# Designing a minibinder for a Burkholderiaceae exoribonuclease

The surface covered by this 74-residue minibinder lies on a 3'-5' exoribonuclease from Burkholderiaceae. It consists mostly of loops, where prolines and a tryptophan sit among positively charged side chains, with strands alongside. All structures and outcomes here come from computer prediction, and real binding may differ.

Target sequence: MNSNISNSSIDKAPSAHRPRSPWKLRFFLDAEFSSFVETDRQLISIAIVAEDGREFYGEVNDFDAGRLSDFVRQTVVPQLGLFPGRAMTRAQLRAELFAWISSVPAKPRRPILSFDYEGDRVLLLELLCGPLPPFWRQENIRNRVDPARRAAYFQRNGGEHHALLDARANSEAFI

Starting binder: SKQEELDERFEALFEEEGDEMEELKNKVIELYKVKGLTVDEIVVEMIKKYPKSFEDEEDIKMLRFFIEYVVRRQ

This is the structural model for those sequences.
Amino acid sequence: MNSNISNSSIDKAPSAHRPRSPWKLRFFLDAEFSSFVETDRQLISIAIVAEDGREFYGEVNDFDAGRLSDFVRQTVVPQLGLFPGRAMTRAQLRAELFAWISSVPAKPRRPILSFDYEGDRVLLLELLCGPLPPFWRQENIRNRVDPARRAAYFQRNGGEHHALLDARANSEAFI
Amino acid sequence: SKQEELDERFEALFEEEGDEMEELKNKVIELYKVKGLTVDEIVVEMIKKYPKSFEDEEDIKMLRFFIEYVVRRQ
């Protein structure tokens, strides 16, 4: 069984709000990384949370721990290891992510990678060592994430600066 | 053909998201058969009722195709 954090299923609880689009399926991406400086940036963890409830989450366990900013060491690293079985080598994470993305069909709803920081998109593509399948769309949604709803999510759930919880927060805060 | 691909896509949507798609279909049928609206008028009414579902040009293009699909089967 793939238990990537939660046993998300297609069977969602009835929603109080309408689906955003019947023709599209949004996949909210978030990553944690060692530095905003691109040439020094290492992926630490990555998550994708889809509108239909499926989720992916993984942590890199072979990054260079000696090359972390103080912020990352103090804020991101302590939140790692909370999901048993989800820390792996970068190579293993690539294989799992590639399989997960490849399982996403083109129809009937077109997948849209949705991210609020370009660096997250770049880190995903670097990890895959190639493009997403051509039927995927990509959208920077920074200006469509409601800050109040996002803050409320963390008030209820904690976990800001954890990739999975940040992706879930963006999913709930998306307008 | 393009039409056949669209029909298959809508059929797949009904199979996977049946309750949501039936709601949209039933609203289209009401607007078409009960209120006598044209396809163009139905597009406008559907956007008014479901503004978050039909936000951009592609959503609206797909909505028009969906309305035509439903109407053809009446």

Each design is made from, and compared with, the best one so far, called the parent sequence. Target residues are marked as such; all others are the binder's.

## Around the target's tryptophan

Problem: What do L13E and E16V in helix 1 do together with S53D in the loop?

Solution: They are predicted to weaken binding greatly. In the parent, L13 rests against target W23, P108 and R109, E16 meets target P108, and S53 only grazes the target. The variant cannot be placed reliably. A charge in leucine's largely nonpolar niche may be costly, though no substitution is tested alone.

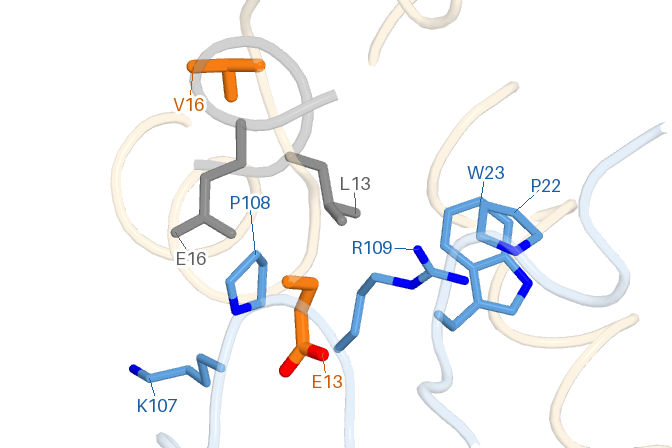
L13E and E16V, overlaid on the parent's pose near target W23, P108 and R109, with old side chains gray, new ones orange and target residues blue. Each close-up shows one of several predicted models, with close polar atoms joined by dashes; the text goes by what most predictions agree on, which may be fewer bonds.

Problem: How does F10V in helix 1 fare?

Solution: The predicted effect is negative. F10 lies against target W23, and with valine no dependable binding position emerges. The shorter side chain probably cannot cover the tryptophan ring as phenylalanine does.

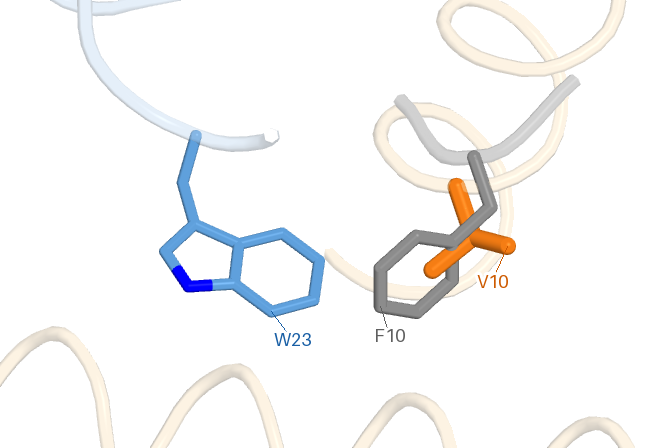
F10V beside target W23.

Problem: What follows from F54E in the loop?

Solution: This design is expected to be a weaker binder. F54 touches target P22 and W23, whereas glutamate finds no lasting partner. The binder shifts, bringing L63 against target W23 but breaking the salt bridge from E55 to target R144. The aromatic ring likely helps seat the loop.

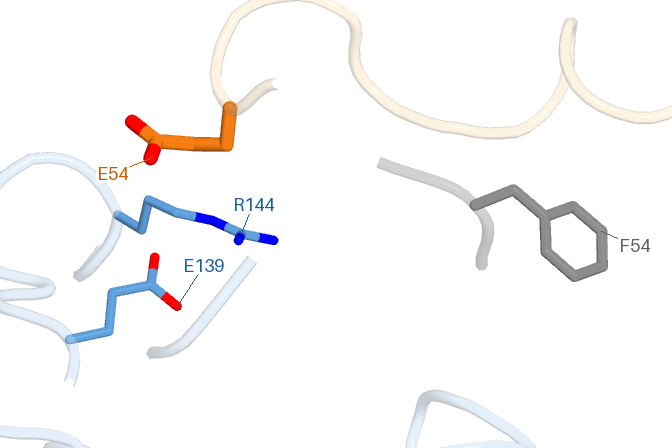
F54E with target E139 and R144, the parent overlaid on the new pose.

Problem: What happens with R9W in helix 1, E55Q in the loop and L63I in helix 4?

Solution: Affinity is expected to fall sharply, and the modelled position becomes uncertain. R9 hydrogen-bonds to the backbone of target W23 and P108, E55 pairs with target R144, and L63 just brushes target W23. Tryptophan lacks arginine's flexible reach and glutamine has no charge, so either could contribute.

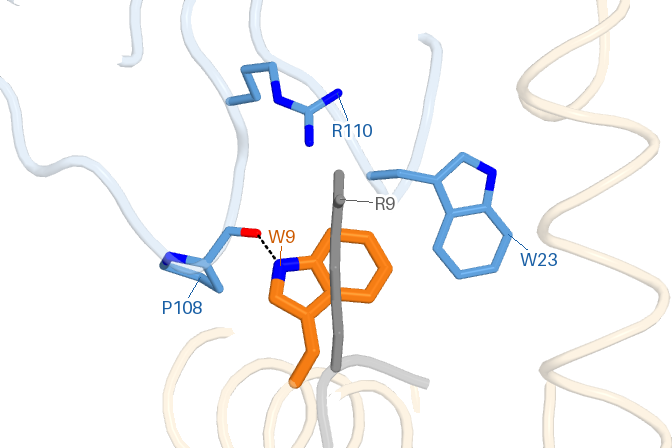
R9W near target W23, P108 and R110.

Problem: What is the effect of L13I in helix 1?

Solution: It is predicted to weaken binding. Isoleucine keeps target P108 and gains target P22, but loses leucine's contact with target W23 and R109. E16 leaves target P108, and D59 and L63 rearrange around the tryptophan. Since the two side chains are equally large, shape seems to matter here.

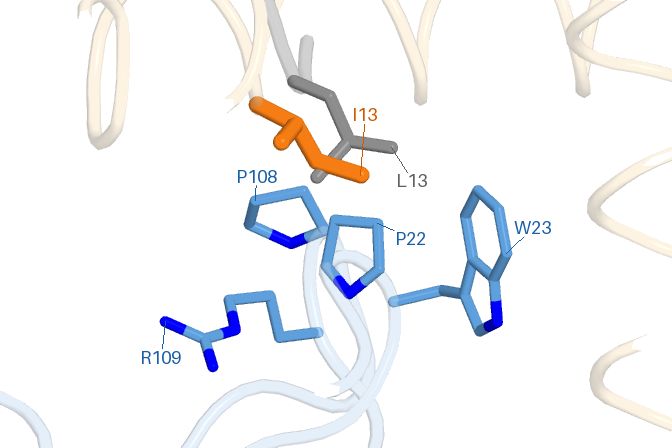
L13I among target P22, W23, P108 and R109.

## Helix 1, the loop and helix 4

Problem: How does E17L in helix 1 compare with the parent sequence?

Solution: It is predicted to strengthen binding greatly. E17 hardly reaches target R109, while leucine nestles against both that arginine and target P22. Proline's ring and arginine's hydrocarbon stem offer nonpolar surface, which probably explains the gain. E16 also trades target P108 for a salt bridge with target R109, near the like-charged target D52, while L24 and F54 leave target P22. E17L joins the parent sequence.

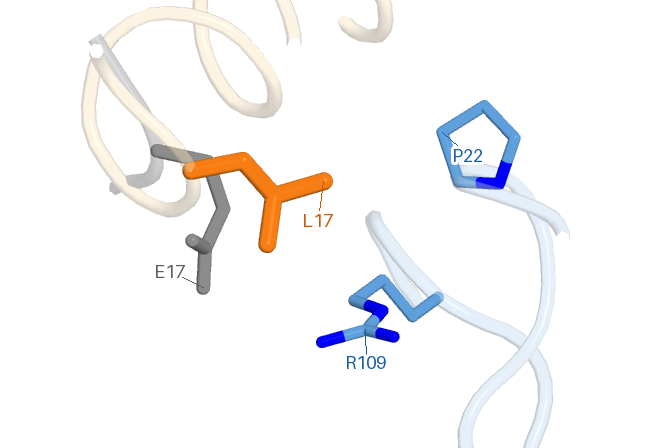
E17L with target P22 and R109.

Problem: What comes of R9K, F10P and E16F, all in helix 1?

Solution: The predicted effect is strongly negative, with no trustworthy arrangement of the complex. The substitutions remove the arginine that bonds to the target backbone, the ring against target W23 and the salt bridge to target R109. Proline also tends to disrupt helices, but the causes cannot be separated.

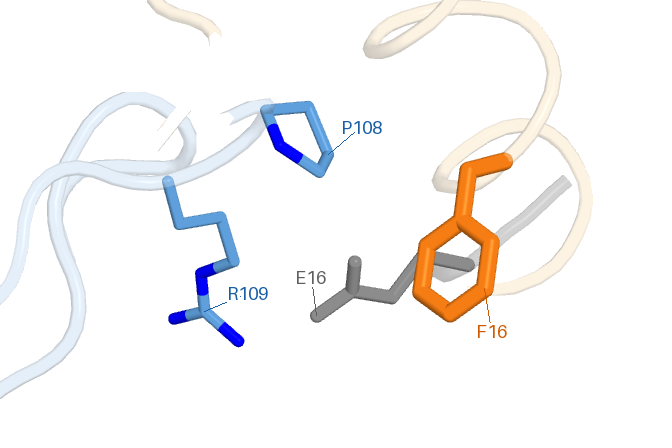
E16F near target P108 and R109, overlaid on the parent's pose.

Problem: How does L17G in helix 1 turn out?

Solution: It is expected to reduce affinity. Glycine loses leucine's contact with target P22 and R109, and E16 gives up its salt bridge. L24 and F54 return to target P22 without making up the difference, which suggests that leucine's own nonpolar bulk matters.

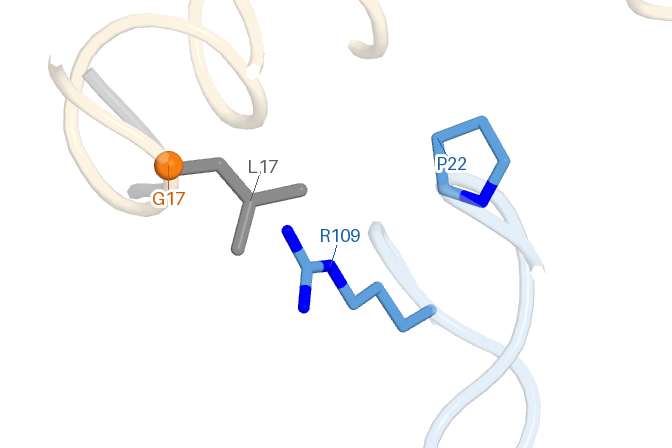
L17G with target P22 and R109.

Problem: What results from E16H in helix 1, S53E in the loop and E58D in helix 4?

Solution: A much weaker binder is expected. H16 touches target P108 in place of the salt bridge to target R109. E53 lies against target P19 and R20 but loses serine's hydrogen bonds to their backbone. The shorter D58 no longer pairs with target R110. These lost polar links plausibly add up.

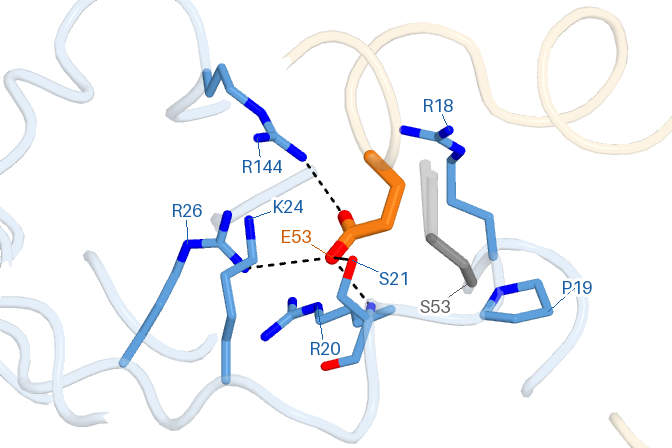
S53E near target P19, R20 and S21.

Problem: What do L13F in helix 1, D56I in the loop and D59I in helix 4 do?

Solution: They are expected to reduce affinity sharply, and the binder has no clear placement. Both aspartates form salt bridges with target K24, and D59 also hydrogen-bonds to target S21. Isoleucine side chains can do neither. Phenylalanine may additionally crowd leucine's niche beside target W23.

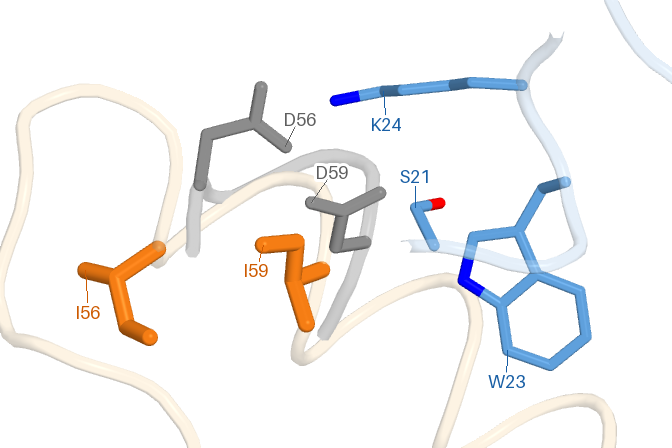
D59I and D56I near target S21, W23 and K24, overlaid on the parent's pose.

Problem: How do L17W in helix 1, K52D in the loop and D59T in helix 4 fare?

Solution: Binding is predicted to weaken greatly, leaving the docking uncertain. K52 touches target I175 and lies near the like-charged target R144, so aspartate might seem suitable. However, threonine removes the charge facing target K24, and tryptophan may be too bulky between target P22 and R109. The effect of K52D itself remains unknown.

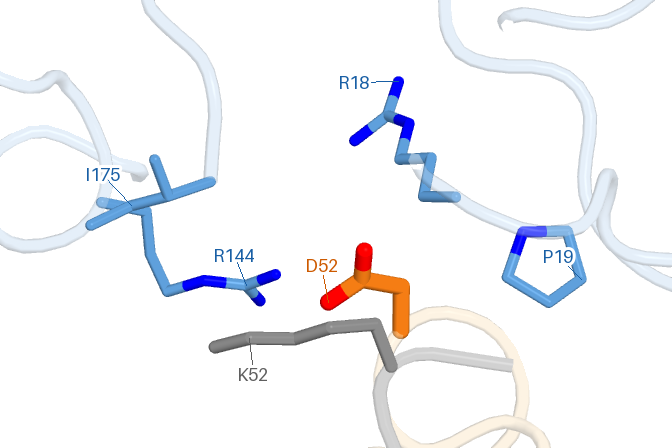
K52D near target R18, P19, R144 and I175.

## Helix 2 and its neighbors

Problem: What happens with E8K and E16L in helix 1 plus E20F in helix 2?

Solution: The combination is expected to enhance affinity. Position 8 makes no stable target contact before or after. L16 exchanges the salt bridge for nonpolar contact with target P108 and R109, and leaves no negative charge near target D52. F20 covers target R18, P19 and P22, where glutamate had no hold, and L17 now reaches target P19. A broader nonpolar patch is the likely benefit, though the credit is shared. All three substitutions enter the parent sequence.

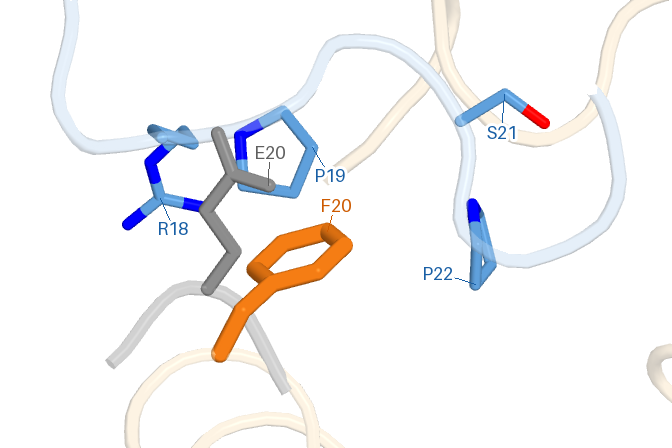
E20F with target R18, P19, S21 and P22.

Problem: What is the effect of L16E and L17E in helix 1 with F20E in helix 2?

Solution: The predicted effect is strongly negative. E16 retains only target P108, E17 only target R109, and E20 only target R18. Salt bridges from E23 to target R18 and from E55 to target R20 also vanish. This is the starting binder plus E8K, so that lysine apparently cannot supply the earlier gains alone.

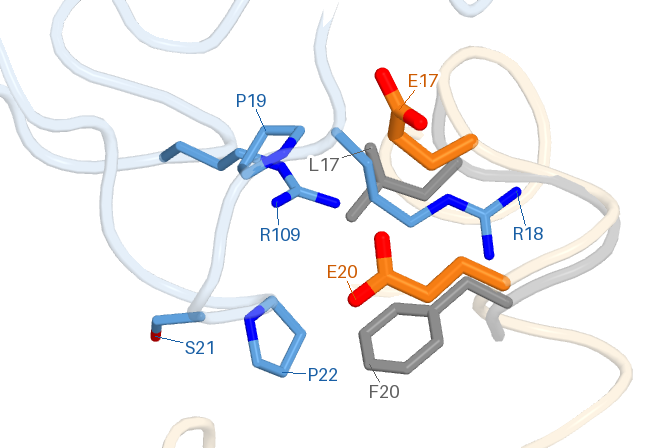
F20E and L17E near target R18, P19, P22 and R109.

Problem: What follows from E23D in helix 2 with E58Q and D59S in helix 4?

Solution: This design is expected to be a far weaker binder. D23 preserves the salt bridge with target R18, but Q58 loses the one with target R110. S59 keeps a backbone hydrogen bond to target W23 while losing its snug fit there and the pairing with target K24. The missing charges in helix 4 are the likelier cause.

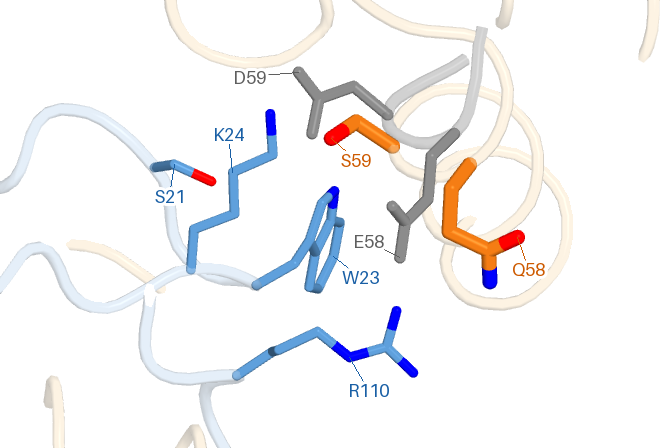
D59S and E58Q near target S21, W23, K24 and R110.

Problem: How does M21A in helix 2 turn out?

Solution: It is predicted to weaken binding greatly, and no convincing complex emerges. M21 only skims target P22, so its contacts do not explain the result. Methionine may instead support the binder's own fold.

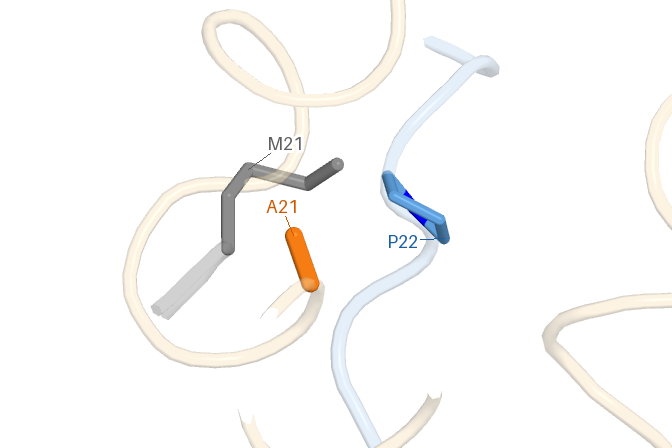
M21A beside target P22.

Problem: What comes of R9S and L17I in helix 1 with L63V in helix 4?

Solution: They are expected to reduce affinity. S9 loses arginine's hydrogen bonds to the target backbone, and I17 keeps target P19 and P22 but not target R109. V63 gains contact with target W23, yet L13 and D59 no longer rest against it. Several of these losses could contribute.

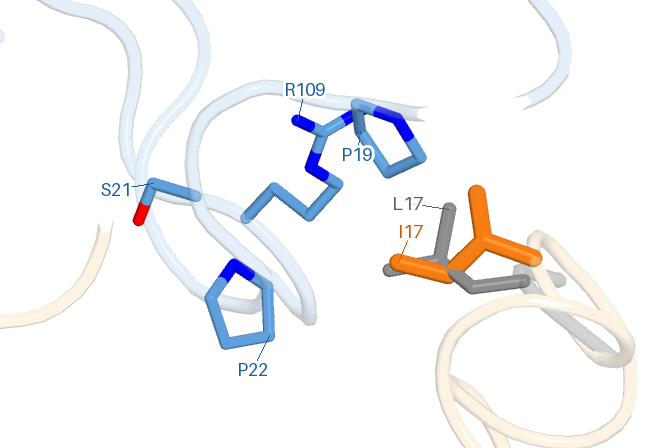
L17I with target P19, S21, P22 and R109.

Problem: What does F20Q in helix 2 do?

Solution: Its predicted effect is negative. Glutamine still touches target P19 and adds a hydrogen bond to the backbone of target R20, but gives up target R18 and P22. L16 and L17 each lose a proline contact, and E23 loses its salt bridge. The new hydrogen bond seems a poor exchange for a broad aromatic face.

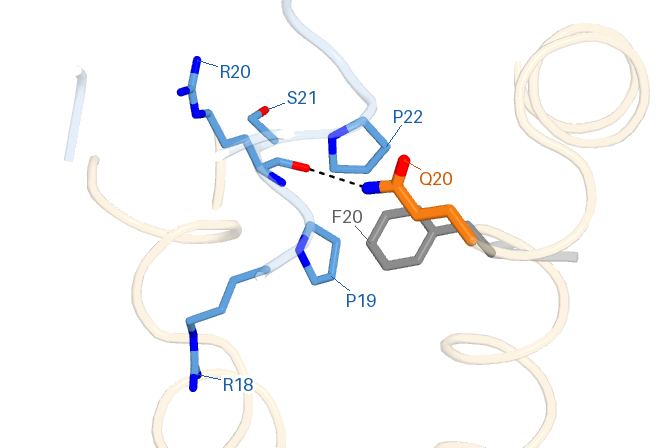
F20Q among target R18, P19, R20 and P22.

Problem: How do L17Q in helix 1, F20D in helix 2 and K52V in the loop fare?

Solution: A much weaker binder is expected. Q17 retains only target R109, D20 has no persistent contact, and V52 loses lysine's contact with target R20. The binder shifts, and E23 and E55 part from target R18 and R20, respectively. Uncovering the target's prolines probably contributes.

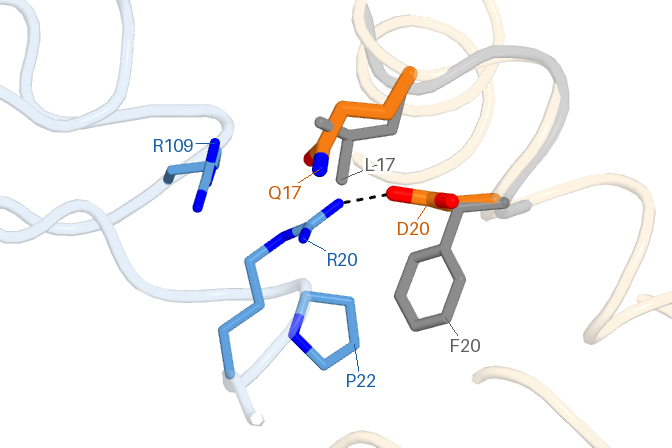
L17Q and F20D near target R20, P22 and R109, the parent overlaid on the new pose.

## The whole interface

The best design carries E8K, E16L, E17L and E20F. Its interface is modelled with confidence, and it is predicted to bind far more strongly than the starting binder.

Final binder: SKQEELDKRFEALFELLGDFMEELKNKVIELYKVKGLTVDEIVVEMIKKYPKSFEDEEDIKMLRFFIEYVVRRQ

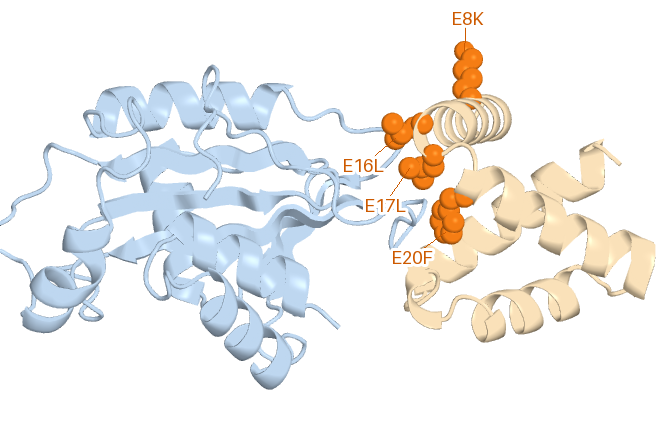
The final complex, with the target pale blue, the binder pale orange and side chains that differ from the start as orange spheres.

The predictions favor a nonpolar center. F10, L13, F54, M62 and F66 surround target W23, while L16, L17 and F20 extend the coverage over target P19, P22 and P108. Single substitutions support aromatic rings at positions 10, 20 and 54, leucine at 13 and 17, and keeping methionine at 21.

Around that center, they favor keeping polar partners, although this evidence comes from contacts and combined substitutions. R9 and S53 bond to the target backbone. E23 pairs with target R18, E55 with target R20, R26 and R144, D56 and D59 with target K24, and E58 with target R110.

The changes to avoid, by these predictions, are shrinking the central side chains, neutralizing the acidic rim, and placing charged or polar groups over the prolines. Although this surface is rich in arginine, its tryptophan and prolines are best met by well-fitting hydrophobic side chains.